The target was a bacterial HicA family toxin, part of a type II toxin-antitoxin system. The site spanned one face of a helix and the neighbouring strands, where acidic and basic side chains lay among small hydrophobic ones.

Target sequence: MRIRNLIAQLEDAGFVLVRTRGDHRIYEYRDATDHHLIAEVTIAGHDPDNAPPYLIREVRDAIEAAGGTWED

Starting nanobody sequence: QVQLVESGGGMVQPGGSLRLSCAASGFNGLLNKMSWVRRAPGKGPEWVSYISYLGGNTDYADSVKGRFTISRDNAKNTLYLQMNSLKPEDTALYYCARLSRSNGKFEPDIWGQGTQVTVSS

Structure prediction before any mutation:
Amino acid sequence: MRIRNLIAQLEDAGFVLVRTRGDHRIYEYRDATDHHLIAEVTIAGHDPDNAPPYLIREVRDAIEAAGGTWED
Amino acid sequence: QVQLVESGGGMVQPGGSLRLSCAASGFNGLLNKMSWVRRAPGKGPEWVSYISYLGGNTDYADSVKGRFTISRDNAKNTLYLQMNSLKPEDTALYYCARLSRSNGKFEPDIWGQGTQVTVSS
């Protein structure tokens, strides 16, 4: 799975890119009403790179914690 | 207001097992990423273990890897640390901690009072 596919799933789940620092992108999911942070994940690497298994598990965990659906 | 209370500590002989619990209260929905941290007598804090929001990822300090298991039950707002094959060097006050982002990385922002683990012959 490539990093661009992880990002597409984050965006589909309603996560928003809030900061980029080098090759690290920080995605947040916030409550629509009061904007408190519900879940957050940092993506290290570039869109064409293969995502390491640890990052895939972290992203899936965050998406499901936000109430989203993960697609294999 | 979020509060964390550890329990399950005690005295045990080398090779023994203990299961620590961390009860969380005051949560409004999602539990954060959590850690166990310990303080041995006369020493600073040592990170022990990490768990993600739903437990999809875990990580351990090398000194406890293969002996300790972190887990969580979000329906009960409870974090666990199963400690097997305990050694005298595991003697410490054990804290659970909630992690939140500070200065670009996840750091503890709420701590429990700790539960004492003593491993002695």
């Amino acid at each position: 799975m490539r990093i661009r596919n992880l990002i597409a799933q984050l965006e589909d789940a309603g996560f928003v890119l809030v900061r980029t620092r080098g090759d690290h992108r920080i995605y947040e999911y916030r409550d629509a009403t009061d904007h408190h942070l519900i879940a957050e994940v940092t993506i290290a690497g570039h869109d064409p790179d293969n995502a390491p298994p640890y990052l895939i598990r972290e992203v899936r965990d965050a998406i499901e914690a936000a109430g989203g659906t993960w697609e294999d | 207001q979020v509060q964390l209370v550890e329990s399950g500590g005690g005295m045990v002989q080398p090779g023994g097992s203990l299961r620590l619990s961390c009860a969380a209260s005051g949560f409004n929905g999602l539990l954060n990423k959590m850690s166990w941290v310990r303080r041995a007598p006369g020493k600073g804090p040592e990170w022990v273990s990490y768990i993600s929001y739903l437990g999809g990822n875990t990580d351990y300090a090398d000194s406890v890897k293969g002996r300790f298991t972190i887990s969580r039950d979000n329906a009960k707002n409870t974090l666990y640390l199963q400690m097997n094959s305990l050694k005298p060097e595991d003697t410490a006050l054990y804290y659970c901690a909630r992690l939140s982002r500070s200065n670009g990385k996840f750091e503890p922002d709420i701590w429990g009072q700790g539960t004492q683990v003593t491993v002695s012959s």

All structures and binding effects described here were computed, and none was measured. Each trial made one mutation in the current lead, the best design up to that point. Numbering ran sequentially along each chain, without an antibody scheme.

## Trial 1: Position 103

N to D at position 103 changed a CDR3 residue with no steady target contact. When it was introduced, predicted binding improved, and the variant became the current lead. D103 formed a salt bridge with target R21, suggesting that a negative charge suited this basic patch.

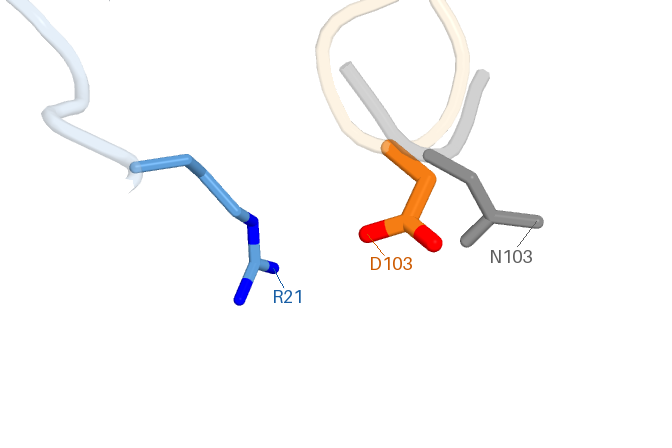
N to D at position 103 beside target R21, with the old side chain gray, the new one orange and the target blue. Here and below, any dashes link polar atoms that lie close in one sampled model; the description keeps to bonds found in a majority of the models.

## Trial 2: Position 57

N to I at position 57 replaced a CDR2 amide that hydrogen-bonded to target R57, E58 and the backbone of Y54. The modelled interaction suffered badly, and the mutation was dropped. No reliable pose emerged, probably because isoleucine's side chain cannot form hydrogen bonds.

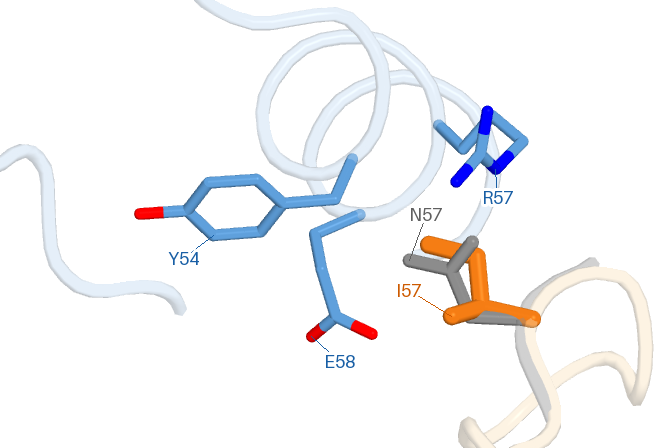
N to I at position 57, overlaid beside target Y54, R57 and E58.

## Trial 3: Position 28

N to T at position 28 altered a CDR1 residue that had no lasting contact with the target. The variant outperformed the current lead in predicted binding and replaced it. T28 made no steady contact either, so the contacts did not explain the gain.

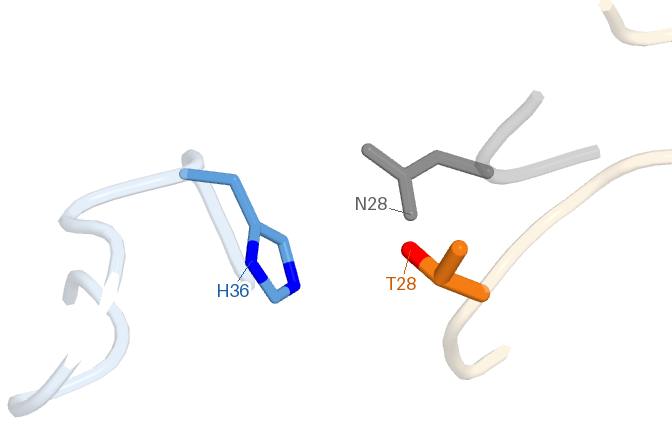
N to T at position 28, with target H36.

## Trial 4: Position 102

S to K at position 102 put a positive charge on a CDR3 residue without stable target contacts. The variant was predicted to bind less strongly, so S102 stayed. The lysine found no partner, and repulsion from the target's arginines was one possible cause.

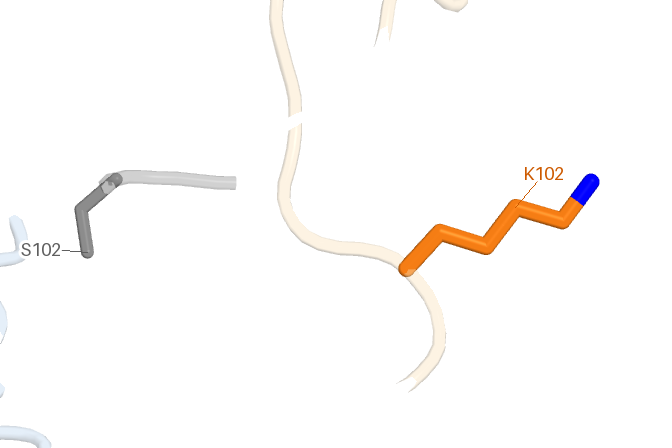
S to K at position 102, overlaid, with no target residue close enough to draw.

## Trial 5: Position 105

K to E at position 105 reversed the charge of a CDR3 residue that did not consistently touch the target. With this mutation, predicted binding stayed about the same, and K105 was retained. E105 also lacked a partner, suggesting that negative charge did not help everywhere on this loop.

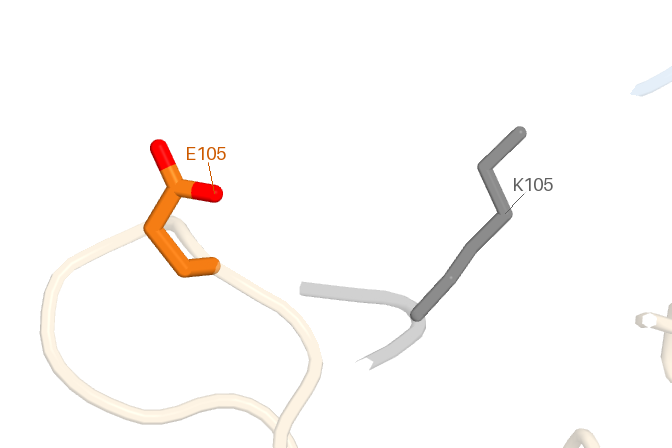
K to E at position 105, overlaid, with no target residue in drawing range.

## Trial 6: Position 32

N to Y at position 32 placed an aromatic ring in CDR1, where the asparagine had no steady target contact. The modelled interaction benefited, and Y32 was carried forward. The tyrosine gained no lasting contact. It may have supported the loop's shape, but the contacts offered no explanation.

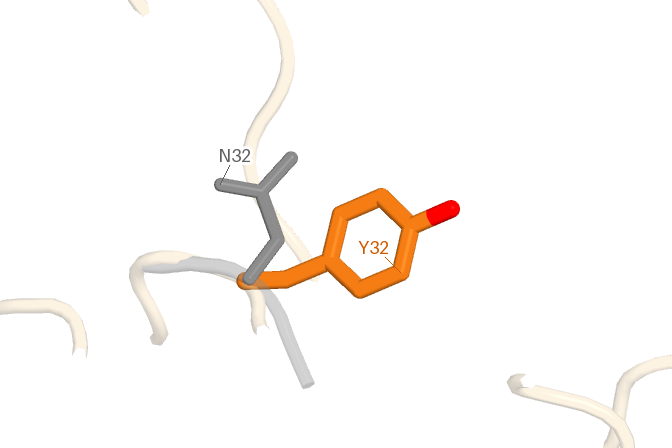
N to Y at position 32, with no target residue near enough to show.

## Trial 7: Position 52

S to G at position 52 removed a CDR2 side chain that rested against target D61 and hydrogen-bonded to it. In predicted binding, the variant fell far below the current lead and was set aside. It could not be placed confidently on the target. Losing the hydroxyl likely weakened the hold on D61, and glycine may also have loosened the loop.

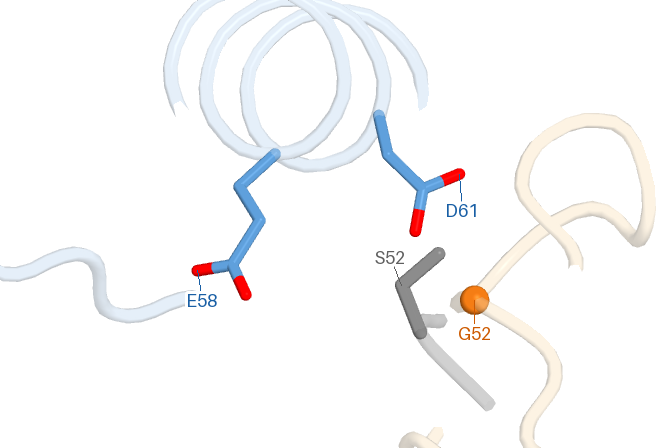
S to G at position 52, with target E58 and D61.

## Trial 8: Position 53

Y to M at position 53 replaced a CDR2 residue that lay against target A39, A62 and A65. The tyrosine also hydrogen-bonded to the backbone of target E40 and, through its own backbone, to D61. The variant was expected to bind far less strongly, so Y53 stayed. No dependable pose was found. Flexible methionine probably could not match the ring's broad surface or replace its hydroxyl.

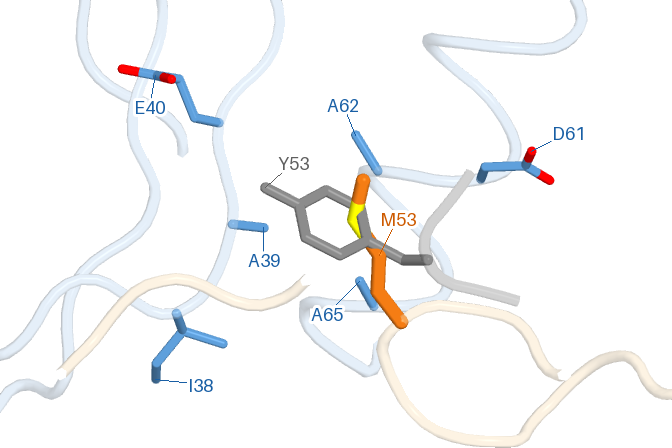
Y to M at position 53, with target A39, E40, D61, A62 and A65.

## Trial 9: Position 106

F to L at position 106 trimmed a CDR3 side chain that leaned on target E40. Once it was introduced, computed binding improved, and L106 joined the current lead. Leucine only grazed E40, while binder K33 gained a salt bridge to that residue. The smaller side chain may have let the two charges meet.

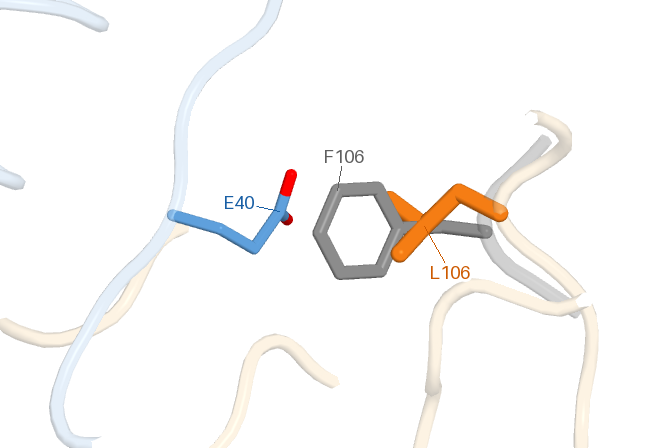
F to L at position 106, with target E40.

## Trial 10: Position 33

K to Q at position 33 neutralized the CDR1 lysine that formed salt bridges with target E40 and E58 and hydrogen-bonded to the E40 backbone. The predicted interaction suffered severely, and K33 was kept. The variant had no trustworthy pose, likely because a neutral amide could not balance those acidic side chains.

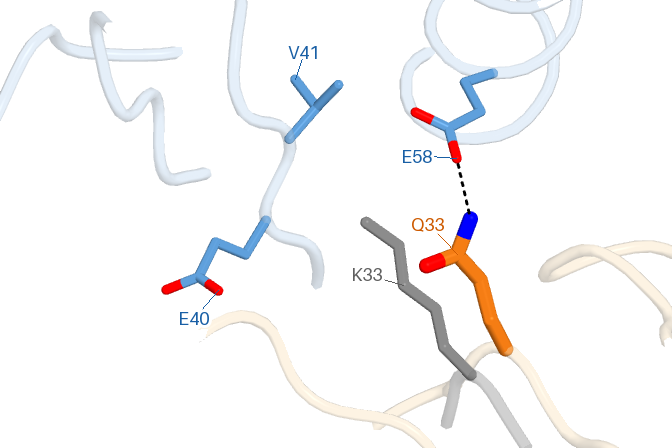
K to Q at position 33, with target E40, V41 and E58.

## Trial 11: Position 56

G to L at position 56 added bulk to a CDR2 residue whose backbone hydrogen-bonded to target D61. The variant's modelled binding greatly underperformed the current lead, which stayed unchanged. Its placement on the target was uncertain. The turn around D61 may have needed glycine's small size or its unusual backbone angles.

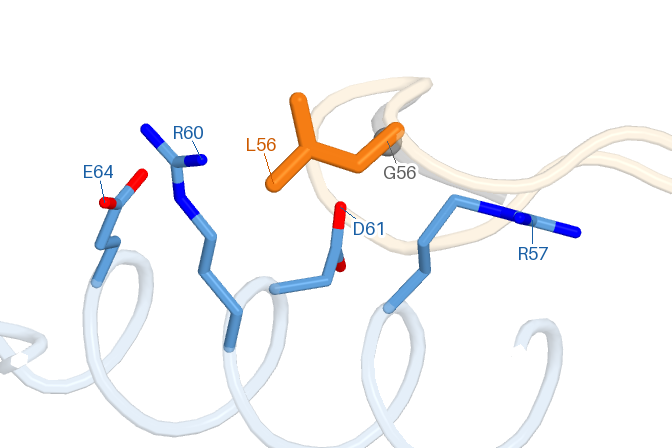
G to L at position 56, with target R57, R60, D61 and E64.

## Trial 12: Position 31

L to W at position 31 enlarged a CDR1 residue that lightly brushed target I38 and A65. The variant was predicted to bind much less strongly and was discarded. W31 settled against A65, while binder D103 lost its salt bridge with target R21. The bulky ring may have shifted how the binder sat.

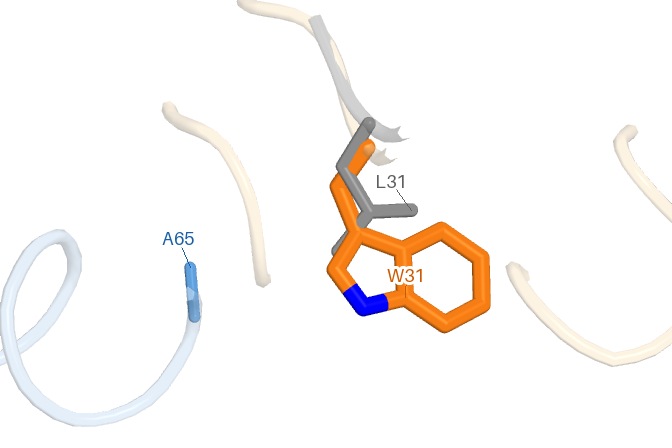
L to W at position 31, with target A65.

## Trial 13: Position 59

D to T at position 59 removed the charge from a CDR2 residue in glancing contact with target Y54. With threonine in place, expected binding stayed about the same, so D59 remained. T59 made no steady contact, and the bridge from binder D103 to target R21 disappeared again. Losing that bridge alone therefore seemed unlikely to explain trial 12.

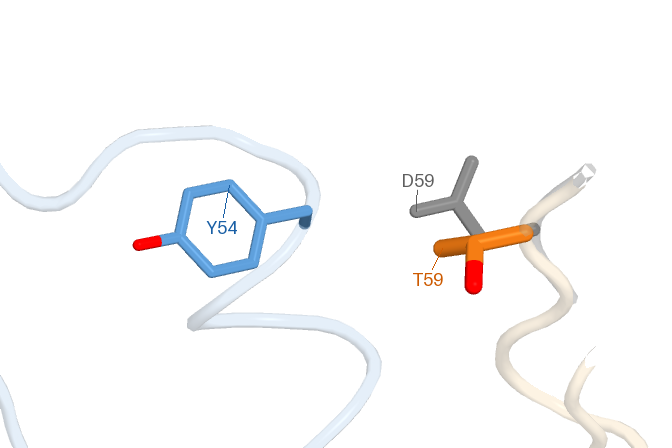
D to T at position 59, with target Y54.

## Trial 14: Position 57

N to K at position 57 replaced the amide that nestled against target Y54 and R57 and hydrogen-bonded to R57, E58 and the Y54 backbone. The computed interaction suffered greatly, and the asparagine stayed. As with isoleucine, no convincing pose resulted. Both outcomes suggested a need for a compact side chain able to donate and accept hydrogen bonds.

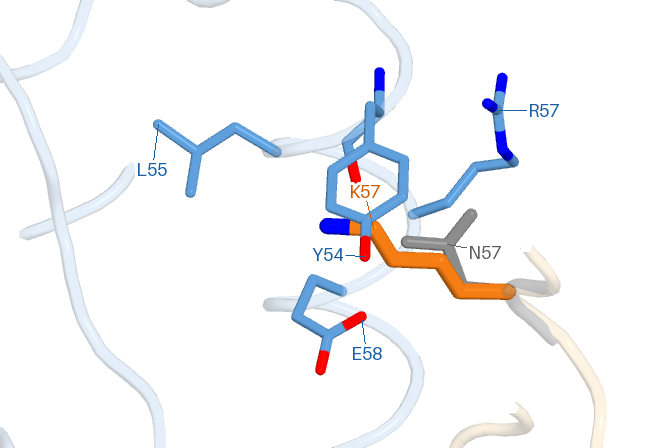
N to K at position 57, overlaid beside target Y54, L55, R57 and E58.

## Trial 15: Position 33

K to E at position 33 reversed the charge that paired with target E40 and E58. The variant trailed the current lead by a wide margin in predicted binding and was not kept. It yielded no reliable pose. Repulsion may have contributed, but glutamine had also fared poorly, pointing to the missing positive charge as the shared cause.

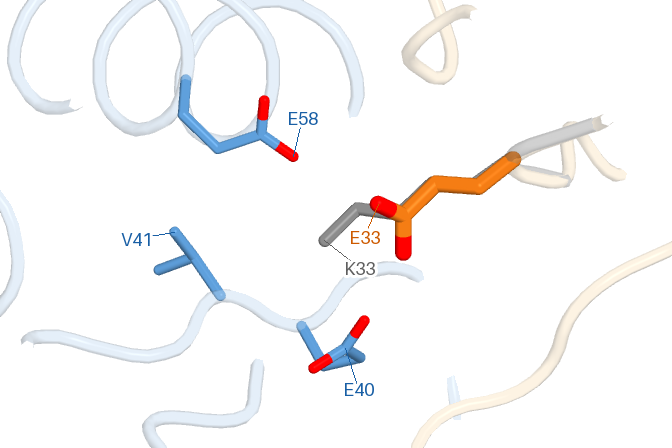
K to E at position 33, overlaid beside target E40, V41 and E58.

## Trial 16: Position 103

D to E at position 103 lengthened the acidic side chain, which by then formed salt bridges with target R19 and R21. The variant was predicted to bind about as strongly, and D103 was retained. E103 only skimmed R21. Since aspartate had beaten asparagine and glutamate roughly matched aspartate, the charge probably mattered more than the exact bridges.

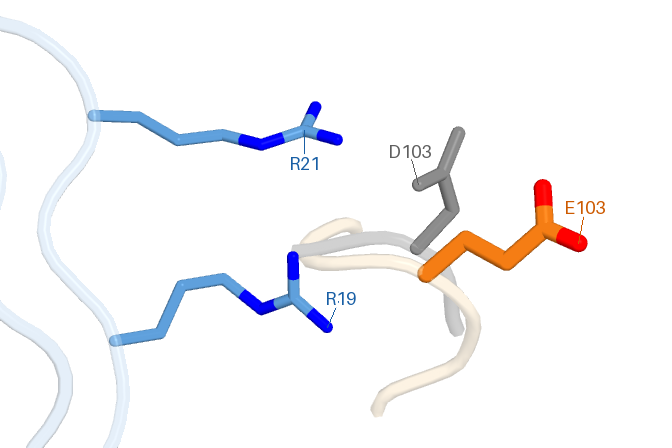
D to E at position 103, with target R19 and R21.

## The best design

The best design carried N to T at position 28, N to Y at position 32, N to D at position 103 and F to L at position 106. Its predicted binding was far better than the starting design's, and its interface was modelled with confidence.

Final sequence: QVQLVESGGGMVQPGGSLRLSCAASGFTGLLYKMSWVRRAPGKGPEWVSYISYLGGNTDYADSVKGRFTISRDNAKNTLYLQMNSLKPEDTALYYCARLSRSDGKLEPDIWGQGTQVTVSS

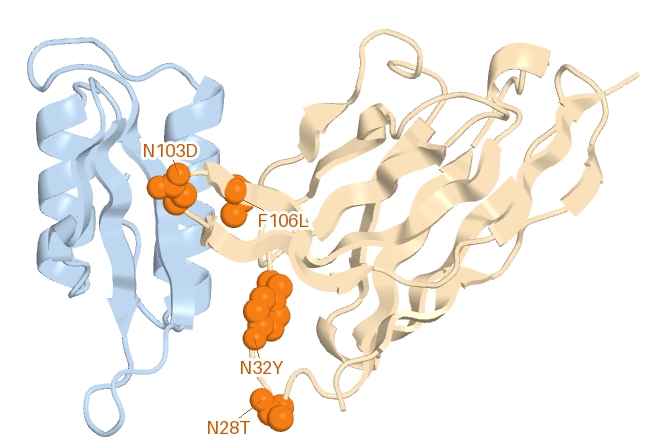
The final complex, with the target pale blue, the binder pale orange and the side chains that differed from the start as orange spheres.

## What the predictions favored

The predictions favored an interface built on binder K33 and CDR2. Position 33 needed a positive side chain facing target E40 and E58. Binder S52 supplied a small hydroxyl to target D61, which the backbone of binder residues 53 to 56 also held, with glycine preferred at 56. Position 53 suited an aromatic ring over the target's alanines, and position 57 a short amide against its helix. Binder Y50, L54 and R101 also made contacts but were never varied.

Around this core, the predictions favored an acidic residue at 103, near target R19 and R21, and leucine over phenylalanine at 106. They also preferred binder T28 and Y32, for reasons the contacts did not reveal. The changes to avoid were neutralizing or reversing K33, stripping the side-chain hydrogen bonds from positions 52, 53 or 57, adding bulk at 31 or 56, and placing lysine at 102.